# Chemistry at an Acidic Surface: A Minibinder Against a SET Domain

The target is a SET domain-containing protein from the Bacteroidota/Chlorobiota group, possibly one domain of a longer chain. The binder is a 77-residue minibinder.

Target sequence: MQFRLKKSTIIDAGIGVFATSFIKKGDKLHTLFHENDVIWVSNEDYDKLDIPHELKENFSIKFEDGYSMPGDFNRISVGWYLNHSDTPNLHSDEDYEYYASRDIQPGEELFIDYEGL

Starting design: SRELRKKLLKVAREELEEELSALNFTQNRKMNIVREILFRLADEFLPEGVKDEDIDYDEFKRRVREVGPEVIAEALQ

Predicted structure:
Amino acid sequence: MQFRLKKSTIIDAGIGVFATSFIKKGDKLHTLFHENDVIWVSNEDYDKLDIPHELKENFSIKFEDGYSMPGDFNRISVGWYLNHSDTPNLHSDEDYEYYASRDIQPGEELFIDYEGL
Amino acid sequence: SRELRKKLLKVAREELEEELSALNFTQNRKMNIVREILFRLADEFLPEGVKDEDIDYDEFKRRVREVGPEVIAEALQ
């Protein structure tokens, strides 16, 4: 399953992720991330990273005890570019596996709910 | 409790919408700011076993207005 990165349909949201094929409701979007593209680090280890702060914050998810982030900030998977919607067409489980919440046509932008992370 | 966390995140984001919209940050970075604000307030508003009816939303909004500018200022450094 392939995705396209291009200008988001949301004004001033930068780059978004777009479907290139039909995606059926309930389908797993397993190619958004690959092995080691999402890792967990403690707050202490995150603060010690020699990575520009704005880069870390653009491509991480803050939790109370740590962060979820790319394993390599020079190899950022397409899933990290997913934008937020209050009416998303994807949903996630606790392991950040993403599933289609409805049928998705080619060319539609893919959205998640950041508040549900 | 996850549903309450999600609800408070939404309330906090909406309470600071004007301030967050003025930042030249990504949606993700803005949401990390909102998460930090909630985590600083979590002991007050999300103790173990808390129910929706126990939460003083007006006080939560007031505390978000108090803490939010501090977290935003730290993010701009």
């Amino acid at each position: 399953m392939q995705f396209r990165l291009k200008k988001s349909t949301i004004i001033d949201a930068g780059i978004g992720v777009f479907a290139t094929s039909f995606i059926k409701k309930g389908d797993k979007l397993h190619t958004l991330f690959h092995e080691n593209d999402v890792i967990w680090v403690s707050n202490e280890d995150y603060d010690k990273l020699d990575i520009p702060h704005e880069l870390k914050e653009n491509f991480s998810i803050k939790f109370e005890d740590g962060y979820s982030m790319p394993g390599d900030f020079n190899r950022i998977s397409v899933g990290w570019y997913l934008n937020h919607s209050d009416t998303p067409n994807l949903h996630s489980d606790e392991d950040y596996e993403y599933y289609a919440s409805r049928d998705i046509q080619p060319g539609e932008e893919l959205f998640i709910d950041y508040e549900g992370l | 409790s996850r549903e309450l966390r999600k609800k408070l995140l939404k309330v906090a984001r909406e309470e600071l919408e004007e301030e967050l919209s003025a930042l030249n940050f990504t949606q993700n970075r803005k949401m990390n700011i909102v998460r930090e604000i909630l985590f600083r307030l979590a002991d007050e508003f999300l103790p173990e076993g808390v129910k929706d009816e126990d939460i003083d939303y007006d006080e939560f909004k007031r505390r978000v207005r108090e803490v939010g500018p501090e977290v935003i200022a730290e993010a701009l450094q």

The site poses a mixed chemical problem. Target Asp86, Asp113 and Glu115 make one side strongly acidic, and Glu54 and Glu57 add charge on another. Between them lie a lone basic residue, Lys62, and the greasy or aromatic Ile61, Phe63, Trp80 and Tyr114. In the starting design, binder helix 1 faces the first acidic group, while helix 2 runs past Glu57, Lys62 and Tyr114.

Every structure here is a model, and whether a mutation strengthens, weakens or preserves binding was judged by computation, not experiment. Real binding remains unknown. Each trial is compared with the baseline, the best design so far.

## Trial 1: arginine 29 to glutamate

This mutation, on helix 2, is predicted to bind more weakly than the starting design, which remains the baseline. Arg29 packs against target Glu54 and Glu57; Glu29 touches only Glu57. The likely reason is charge: an acid now sits beside target acids.

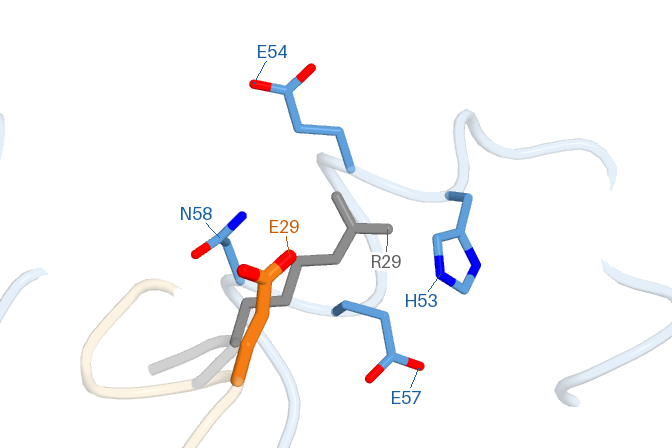
Arginine 29 (gray) to glutamate (orange), with target His53, Glu54, Glu57 and Asn58 in blue. Dashes in these pictures mark polar contacts in a single prediction; the text follows the consensus of the predictions, so the two can differ.

## Trial 2: leucine 9 to asparagine, glutamate 36 to glutamine

Predicted affinity is essentially unchanged by this pair, and the baseline stays. On helix 1, Asn9 still rests on target Glu115, as Leu9 did. On helix 2, Glu36 loses its salt bridge with target Lys62, and Gln36 hardly reaches that residue. Nearby, Met31 gains contact with target Ile61 and Leu117 while leaving Glu115, which may offset the loss.

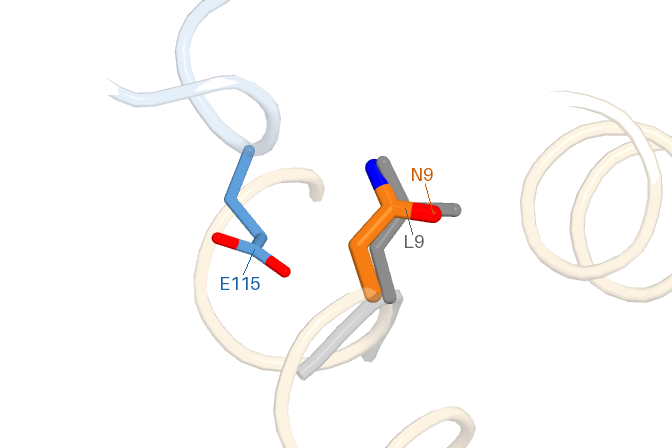
Leucine 9 to asparagine, beside target Glu115.

## Trial 3: lysine 6 to arginine, methionine 31 to histidine

Together these mutations are predicted to bind more tightly, and the pair becomes the new baseline. Arg6, on helix 1, keeps all of Lys6's contacts: a salt bridge with target Asp113 and packing on Glu115 and Gly116. On helix 2, Met31 packs on Tyr114 and Glu115; His31 keeps Tyr114, adds His84 and hydrogen-bonds to Glu115. A polar ring probably suits this acidic neighbor better than a greasy chain, though the pair was not separated.

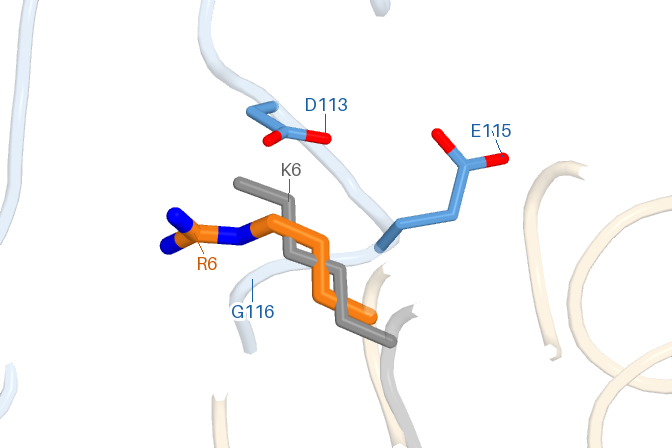
Lysine 6 to arginine, with target Asp113, Glu115 and Gly116.

## Trial 4: arginine 6 to phenylalanine, glutamine 27 to leucine, glutamate 36 to glycine

Predicted affinity falls sharply, so the baseline is kept. It has Arg6 paired with target Asp113, Gln27 packed on Asn83 and His84 with a hydrogen bond to the His84 backbone, and Glu36 bridged to Lys62. The model of the triple mutant is too uncertain to show replacement contacts. All three new side chains lack the polar groups behind those interactions, a plausible cause that cannot be assigned to one position.

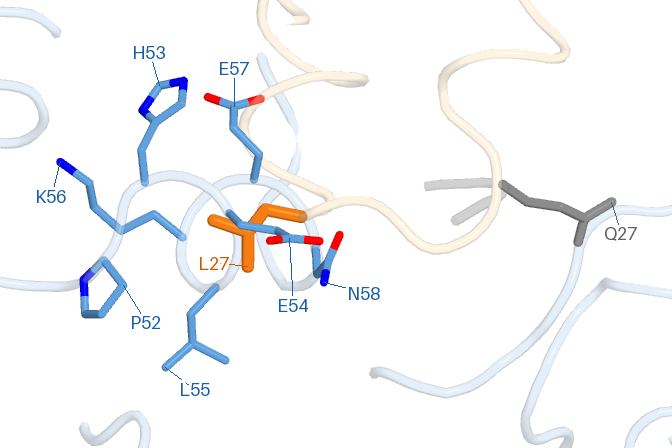
Glutamine 27 to leucine, laid onto the earlier design's pose, near target residues Pro52 to Asn58.

## Trial 5: glutamine 27 to methionine, arginine 35 to leucine, glutamate 36 to alanine

This helix 2 triple leaves predicted affinity about level, and the baseline stands. Met27 loses the hydrogen bond to the His84 backbone but spreads over target Ile10, Ala13, Asn83, His84 and Tyr114. Leu35 keeps Lys62 yet loses Ile61 and a hydrogen bond to the Tyr114 backbone; Ala36 touches Lys62 without a salt bridge. Methionine's broader greasy contact may compensate for the lost polar ones.

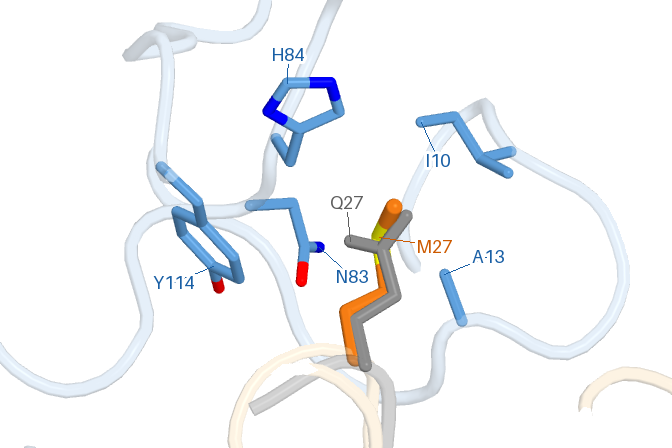
Glutamine 27 to methionine, with target Ile10, Ala13, Asn83, His84 and Tyr114.

## Trial 6: arginine 2 to tyrosine, lysine 10 to glycine, glutamine 27 to arginine

The triple is predicted to bind far more weakly and is not carried forward. Tyr2 keeps Arg2's hydrogen bond to the Gly116 backbone and adds packing there. Gly10, however, loses Lys10's salt bridge with target Asp86 and nearly all contact with Glu115. Arg27 makes only marginal contacts and loses the hydrogen bond to the His84 backbone. Glycine's missing positive charge probably contributes, but the mutations arrived together.

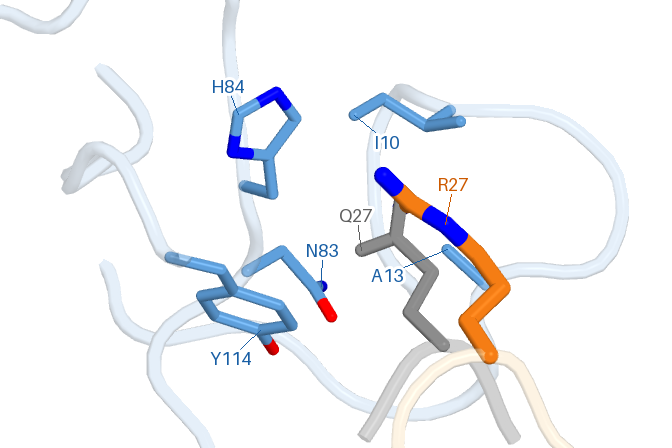
Glutamine 27 to arginine, with target Ile10, Ala13, Asn83, His84 and Tyr114.

## Trial 7: arginine 6 to phenylalanine, asparagine 32 to serine, glutamate 36 to methionine

A large drop in predicted affinity follows, and the baseline holds. Besides the salt bridges of Arg6 and Glu36, it has Asn32 on helix 2 packing on target Lys62 and hydrogen-bonding to the backbones of Glu57, Ser60 and Lys62. No trustworthy arrangement emerges for the mutant, so its contacts are unknown. The loss of two charged side chains is one plausible cause.

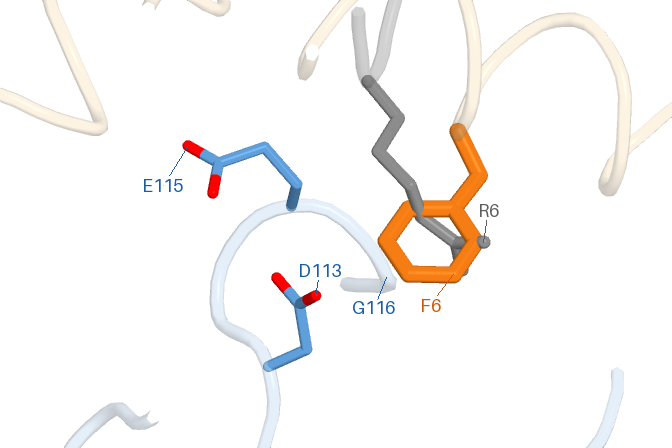
Arginine 6 to phenylalanine, with target Asp113, Glu115 and Gly116.

## Trial 8: leucine 9 to glutamate, asparagine 28 to glutamate, arginine 29 to asparagine

Predicted affinity falls steeply, leaving the baseline in place. There, Leu9 lies on target Glu115, Asn28 hydrogen-bonds to the backbones of Glu57, Asn58 and Ser60, and Arg29 packs on Glu57. The mutant's pose cannot be relied on. Adding two acids and removing a base probably increases repulsion from this acidic surface, though the shares are unknown.

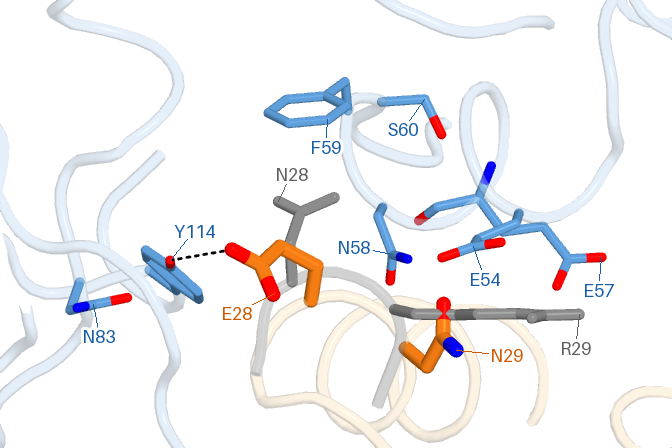
Asparagine 28 to glutamate and arginine 29 to asparagine, near target Glu54, Glu57, Asn58 and Ser60.

## Trial 9: glutamine 27 to asparagine, histidine 31 to tyrosine

This helix 2 pair is predicted to bind much more weakly, and the baseline survives. Gln27 reaches target Asn83 and His84, while His31 touches His84 and Tyr114 and hydrogen-bonds to Glu115. The mutant model is not dependable enough to show what replaces them. Size may matter, since asparagine is shorter than glutamine and tyrosine bulkier than histidine.

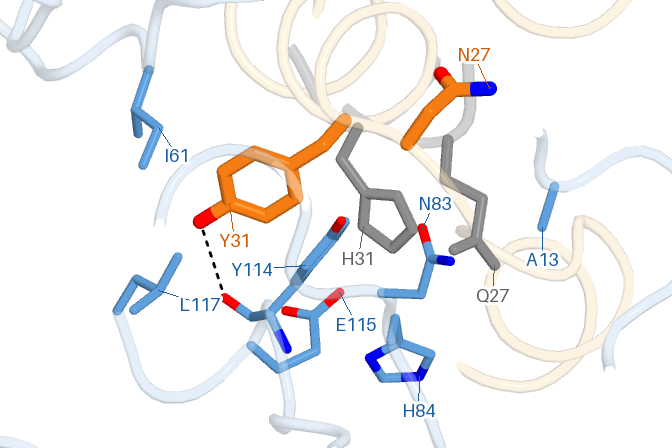
Histidine 31 to tyrosine and glutamine 27 to asparagine, near target Asn83, His84, Tyr114 and Glu115.

## Trial 10: arginine 6 to lysine, asparagine 32 to histidine, glutamate 36 to aspartate

Predicted affinity falls, and the baseline is retained. Lys6 preserves Arg6's contacts. His32 packs on target Glu57 and Ser60 and hydrogen-bonds to Ser60, but gives up Asn32's three backbone partners. Asp36 still touches Lys62 without the salt bridge. Histidine's larger ring may fit poorly where asparagine sat, though this triple cannot prove it.

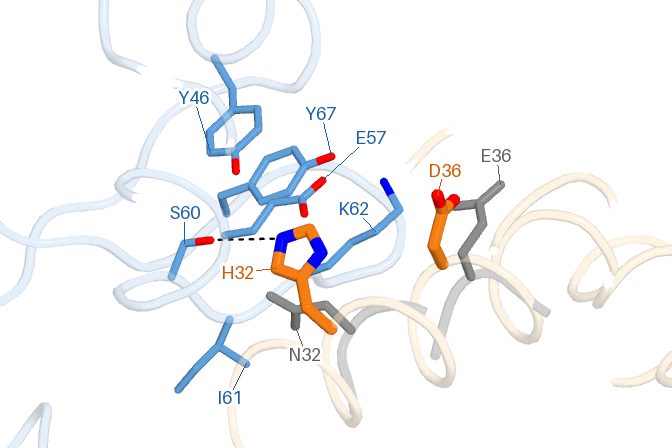
Asparagine 32 to histidine and glutamate 36 to aspartate, near target Glu57, Ser60, Ile61 and Lys62.

## Trial 11: arginine 5 to leucine

Predicted affinity barely moves, so the baseline remains. Arg5, on helix 1, hydrogen-bonds to the backbone of target Leu117; Leu5 makes no lasting contact. That hydrogen bond apparently contributes little.

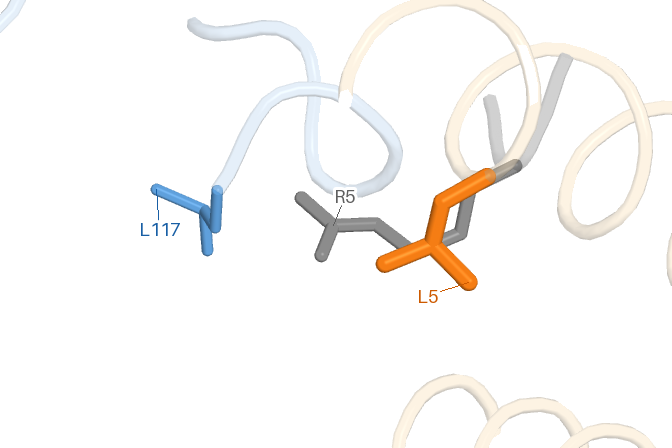
Arginine 5 to leucine, near target Leu117.

## Trial 12: arginine 5 to asparagine

Again the predicted affinity is about the same, with no change of baseline. Asn5 also lacks a steady partner, and the hydrogen bond to the Leu117 backbone disappears. Arg2's bond to the Gly116 backbone and Lys10's salt bridge with Asp86 vanish too; the contacts do not explain why these losses cost so little.

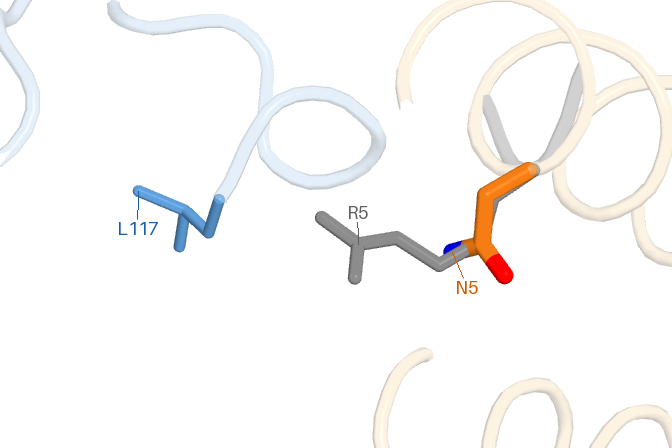
Arginine 5 to asparagine, near target Leu117.

## Trial 13: glutamate 36 to aspartate

Alone, this mutation leaves predicted affinity roughly where it was, and the baseline is unchanged. Asp36 still packs on target Lys62, but the salt bridge is gone, perhaps because aspartate is shorter. Asn32 gains a hydrogen bond to Glu57.

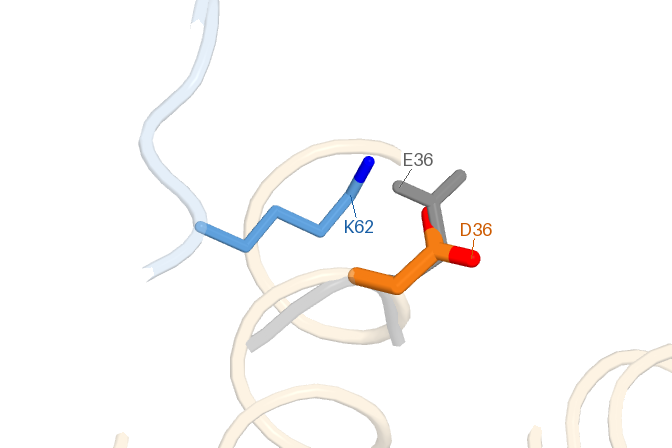
Glutamate 36 to aspartate, beside target Lys62.

## Trial 14: lysine 10 to asparagine, asparagine 32 to isoleucine, phenylalanine 39 to tyrosine

The triple is predicted to bind far more weakly, and the baseline stays. It uses Lys10 against target Asp86 and Glu115, Asn32 against the backbones of Glu57, Ser60 and Lys62, and Phe39, on helix 2, against Lys62, Phe63 and Glu64. The mutant's placement is unresolved. Isoleucine's side chain cannot form Asn32's hydrogen bonds, one likely factor among three changes.

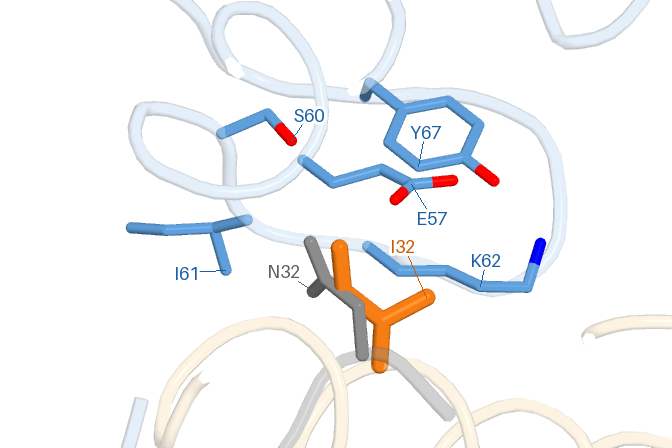
Asparagine 32 to isoleucine, near target Glu57, Ser60, Ile61 and Lys62.

## Trial 15: glutamine 27 to lysine, asparagine 32 to glutamine

Predicted affinity falls for this pair, so the baseline is kept. Lys27 packs on target Ala13 and Asn83 and hydrogen-bonds to Asn83, but loses His84. Gln32 retains the backbone bonds to Glu57 and Ser60 and adds one to Ser60's side chain, while losing Lys62. Both replacements are longer, which may disturb a close fit.

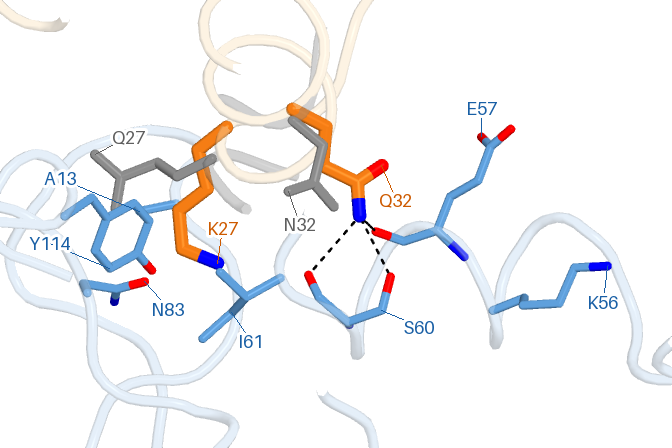
Asparagine 32 to glutamine and glutamine 27 to lysine, near target Ala13, Glu57, Ser60 and Asn83.

## Trial 16: arginine 6 to lysine, lysine 10 to arginine, phenylalanine 39 to aspartate

This combination is predicted to bind more weakly and is set aside. Lys6 again matches Arg6, and Arg10 gains salt bridges, reaching target Asp86, Asp113 and Glu115. Asp39 bridges to Lys62 and still touches Glu64, but abandons Phe63. Exchanging an aromatic ring for an acid beside Glu64 is a plausible cost.

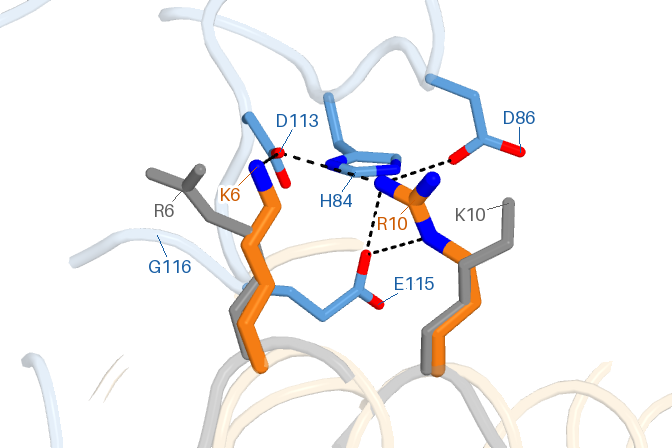
Lysine 10 to arginine and arginine 6 to lysine, with target Asp86, Asp113 and Glu115.

## Trial 17: arginine 6 to asparagine, leucine 9 to serine, phenylalanine 39 to valine

Predicted affinity drops, and the baseline endures. Asn6 loses the salt bridge with target Asp113 and touches only Glu115; Ser9 hardly meets Glu115; Val39 keeps Glu64 but not Lys62 or Phe63. The smaller side chains probably cover less of the target, with no way to divide the loss.

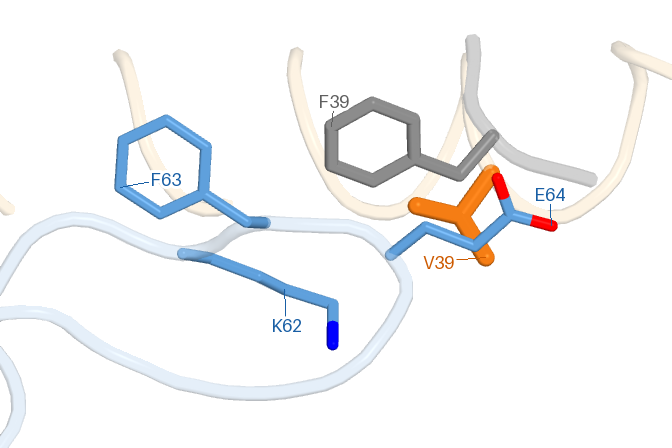
Phenylalanine 39 to valine, with target Lys62, Phe63 and Glu64.

## Trial 18: asparagine 28 to leucine

This single helix 2 mutation is predicted to bind more tightly and becomes the new baseline. Asn28's hydrogen bonds to the backbones of target Glu57, Asn58 and Ser60 disappear; Leu28 instead packs on Trp80 and Tyr114. A greasy side chain likely suits these aromatic neighbors. His31 also shifts, exchanging its bond to Glu115 for one to the Tyr114 backbone.

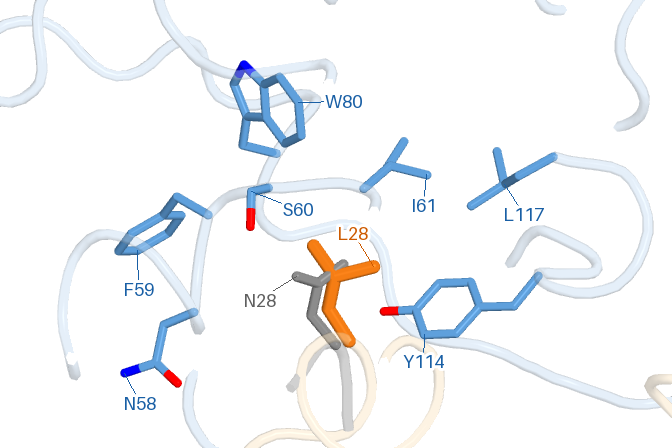
Asparagine 28 to leucine, near target Asn58, Trp80 and Tyr114.

## Trial 19: glutamate 15 to alanine, asparagine 24 to proline, threonine 26 to isoleucine

Predicted affinity rises with this triple, which replaces the baseline. Position 15, on helix 1, and position 24, in the loop, have no steady target contact before or after. Ile26, also in the loop, still packs on target Asn58 but loses Thr26's hydrogen bond to it. The contacts do not explain the gain; proline's rigidity may steady the loop, but the three were not separated.

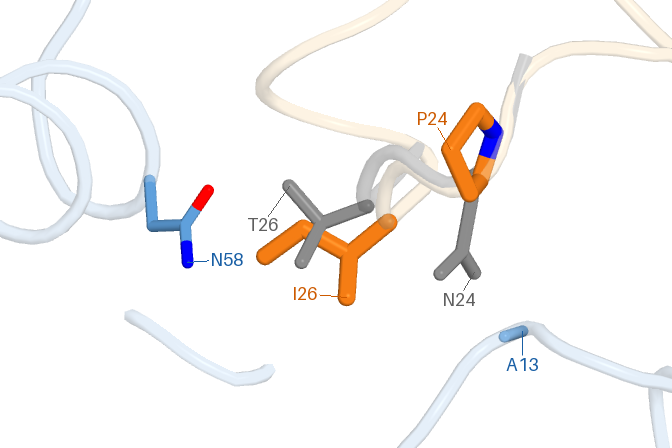
Threonine 26 to isoleucine and asparagine 24 to proline, near target Ala13 and Asn58.

## The best design

The design from Trial 19 is the overall best, with a much higher predicted affinity than the starting design. It carries Arg6, Ala15, Pro24, Ile26, Leu28 and His31.

Final design: SRELRRKLLKVAREALEEELSALPFIQLRKHNIVREILFRLADEFLPEGVKDEDIDYDEFKRRVREVGPEVIAEALQ

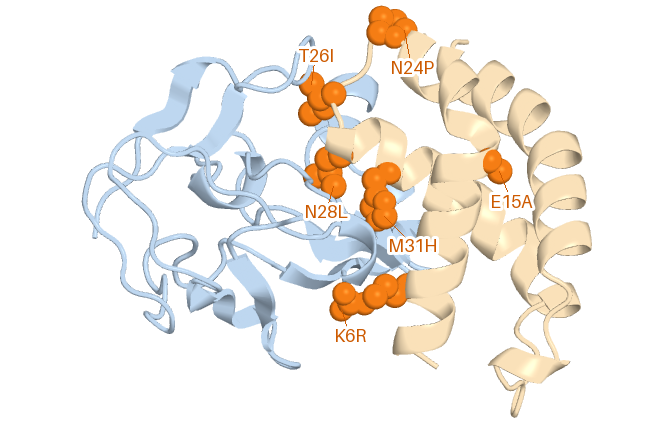
The whole complex, target pale blue and binder pale orange, with side chains changed from the start as orange spheres.

## What this target wants from a binder

The predictions favor basic side chains on helix 1 facing the target's acids. Position 6 should carry arginine or lysine for Asp113; phenylalanine and asparagine appear only in weaker combinations. Lysine 10 suits Asp86 and Glu115, though extra salt bridges from arginine did not rescue its combination. Position 5 is tolerant.

On helix 2, the clearest lesson is leucine 28 against Trp80 and Tyr114, since it was tested alone. Arginine 29 is favored over glutamate near Glu57, also on single-mutation evidence. Asparagine 32 should stay: all four replacements came in weaker combinations. Phenylalanine 39 likewise looks worth keeping for Lys62 and Phe63, with the same doubt. Glutamine 27 is a sound choice, although methionine was tolerated in company. Histidine 31 came in with an improvement shared with arginine 6. Position 36 is flexible: aspartate alone preserves predicted affinity despite losing the salt bridge with Lys62.

What to avoid, on these predictions, is new acid beside Glu57 or Glu115, and trading a well-fitted side chain for one merely able to form more bonds.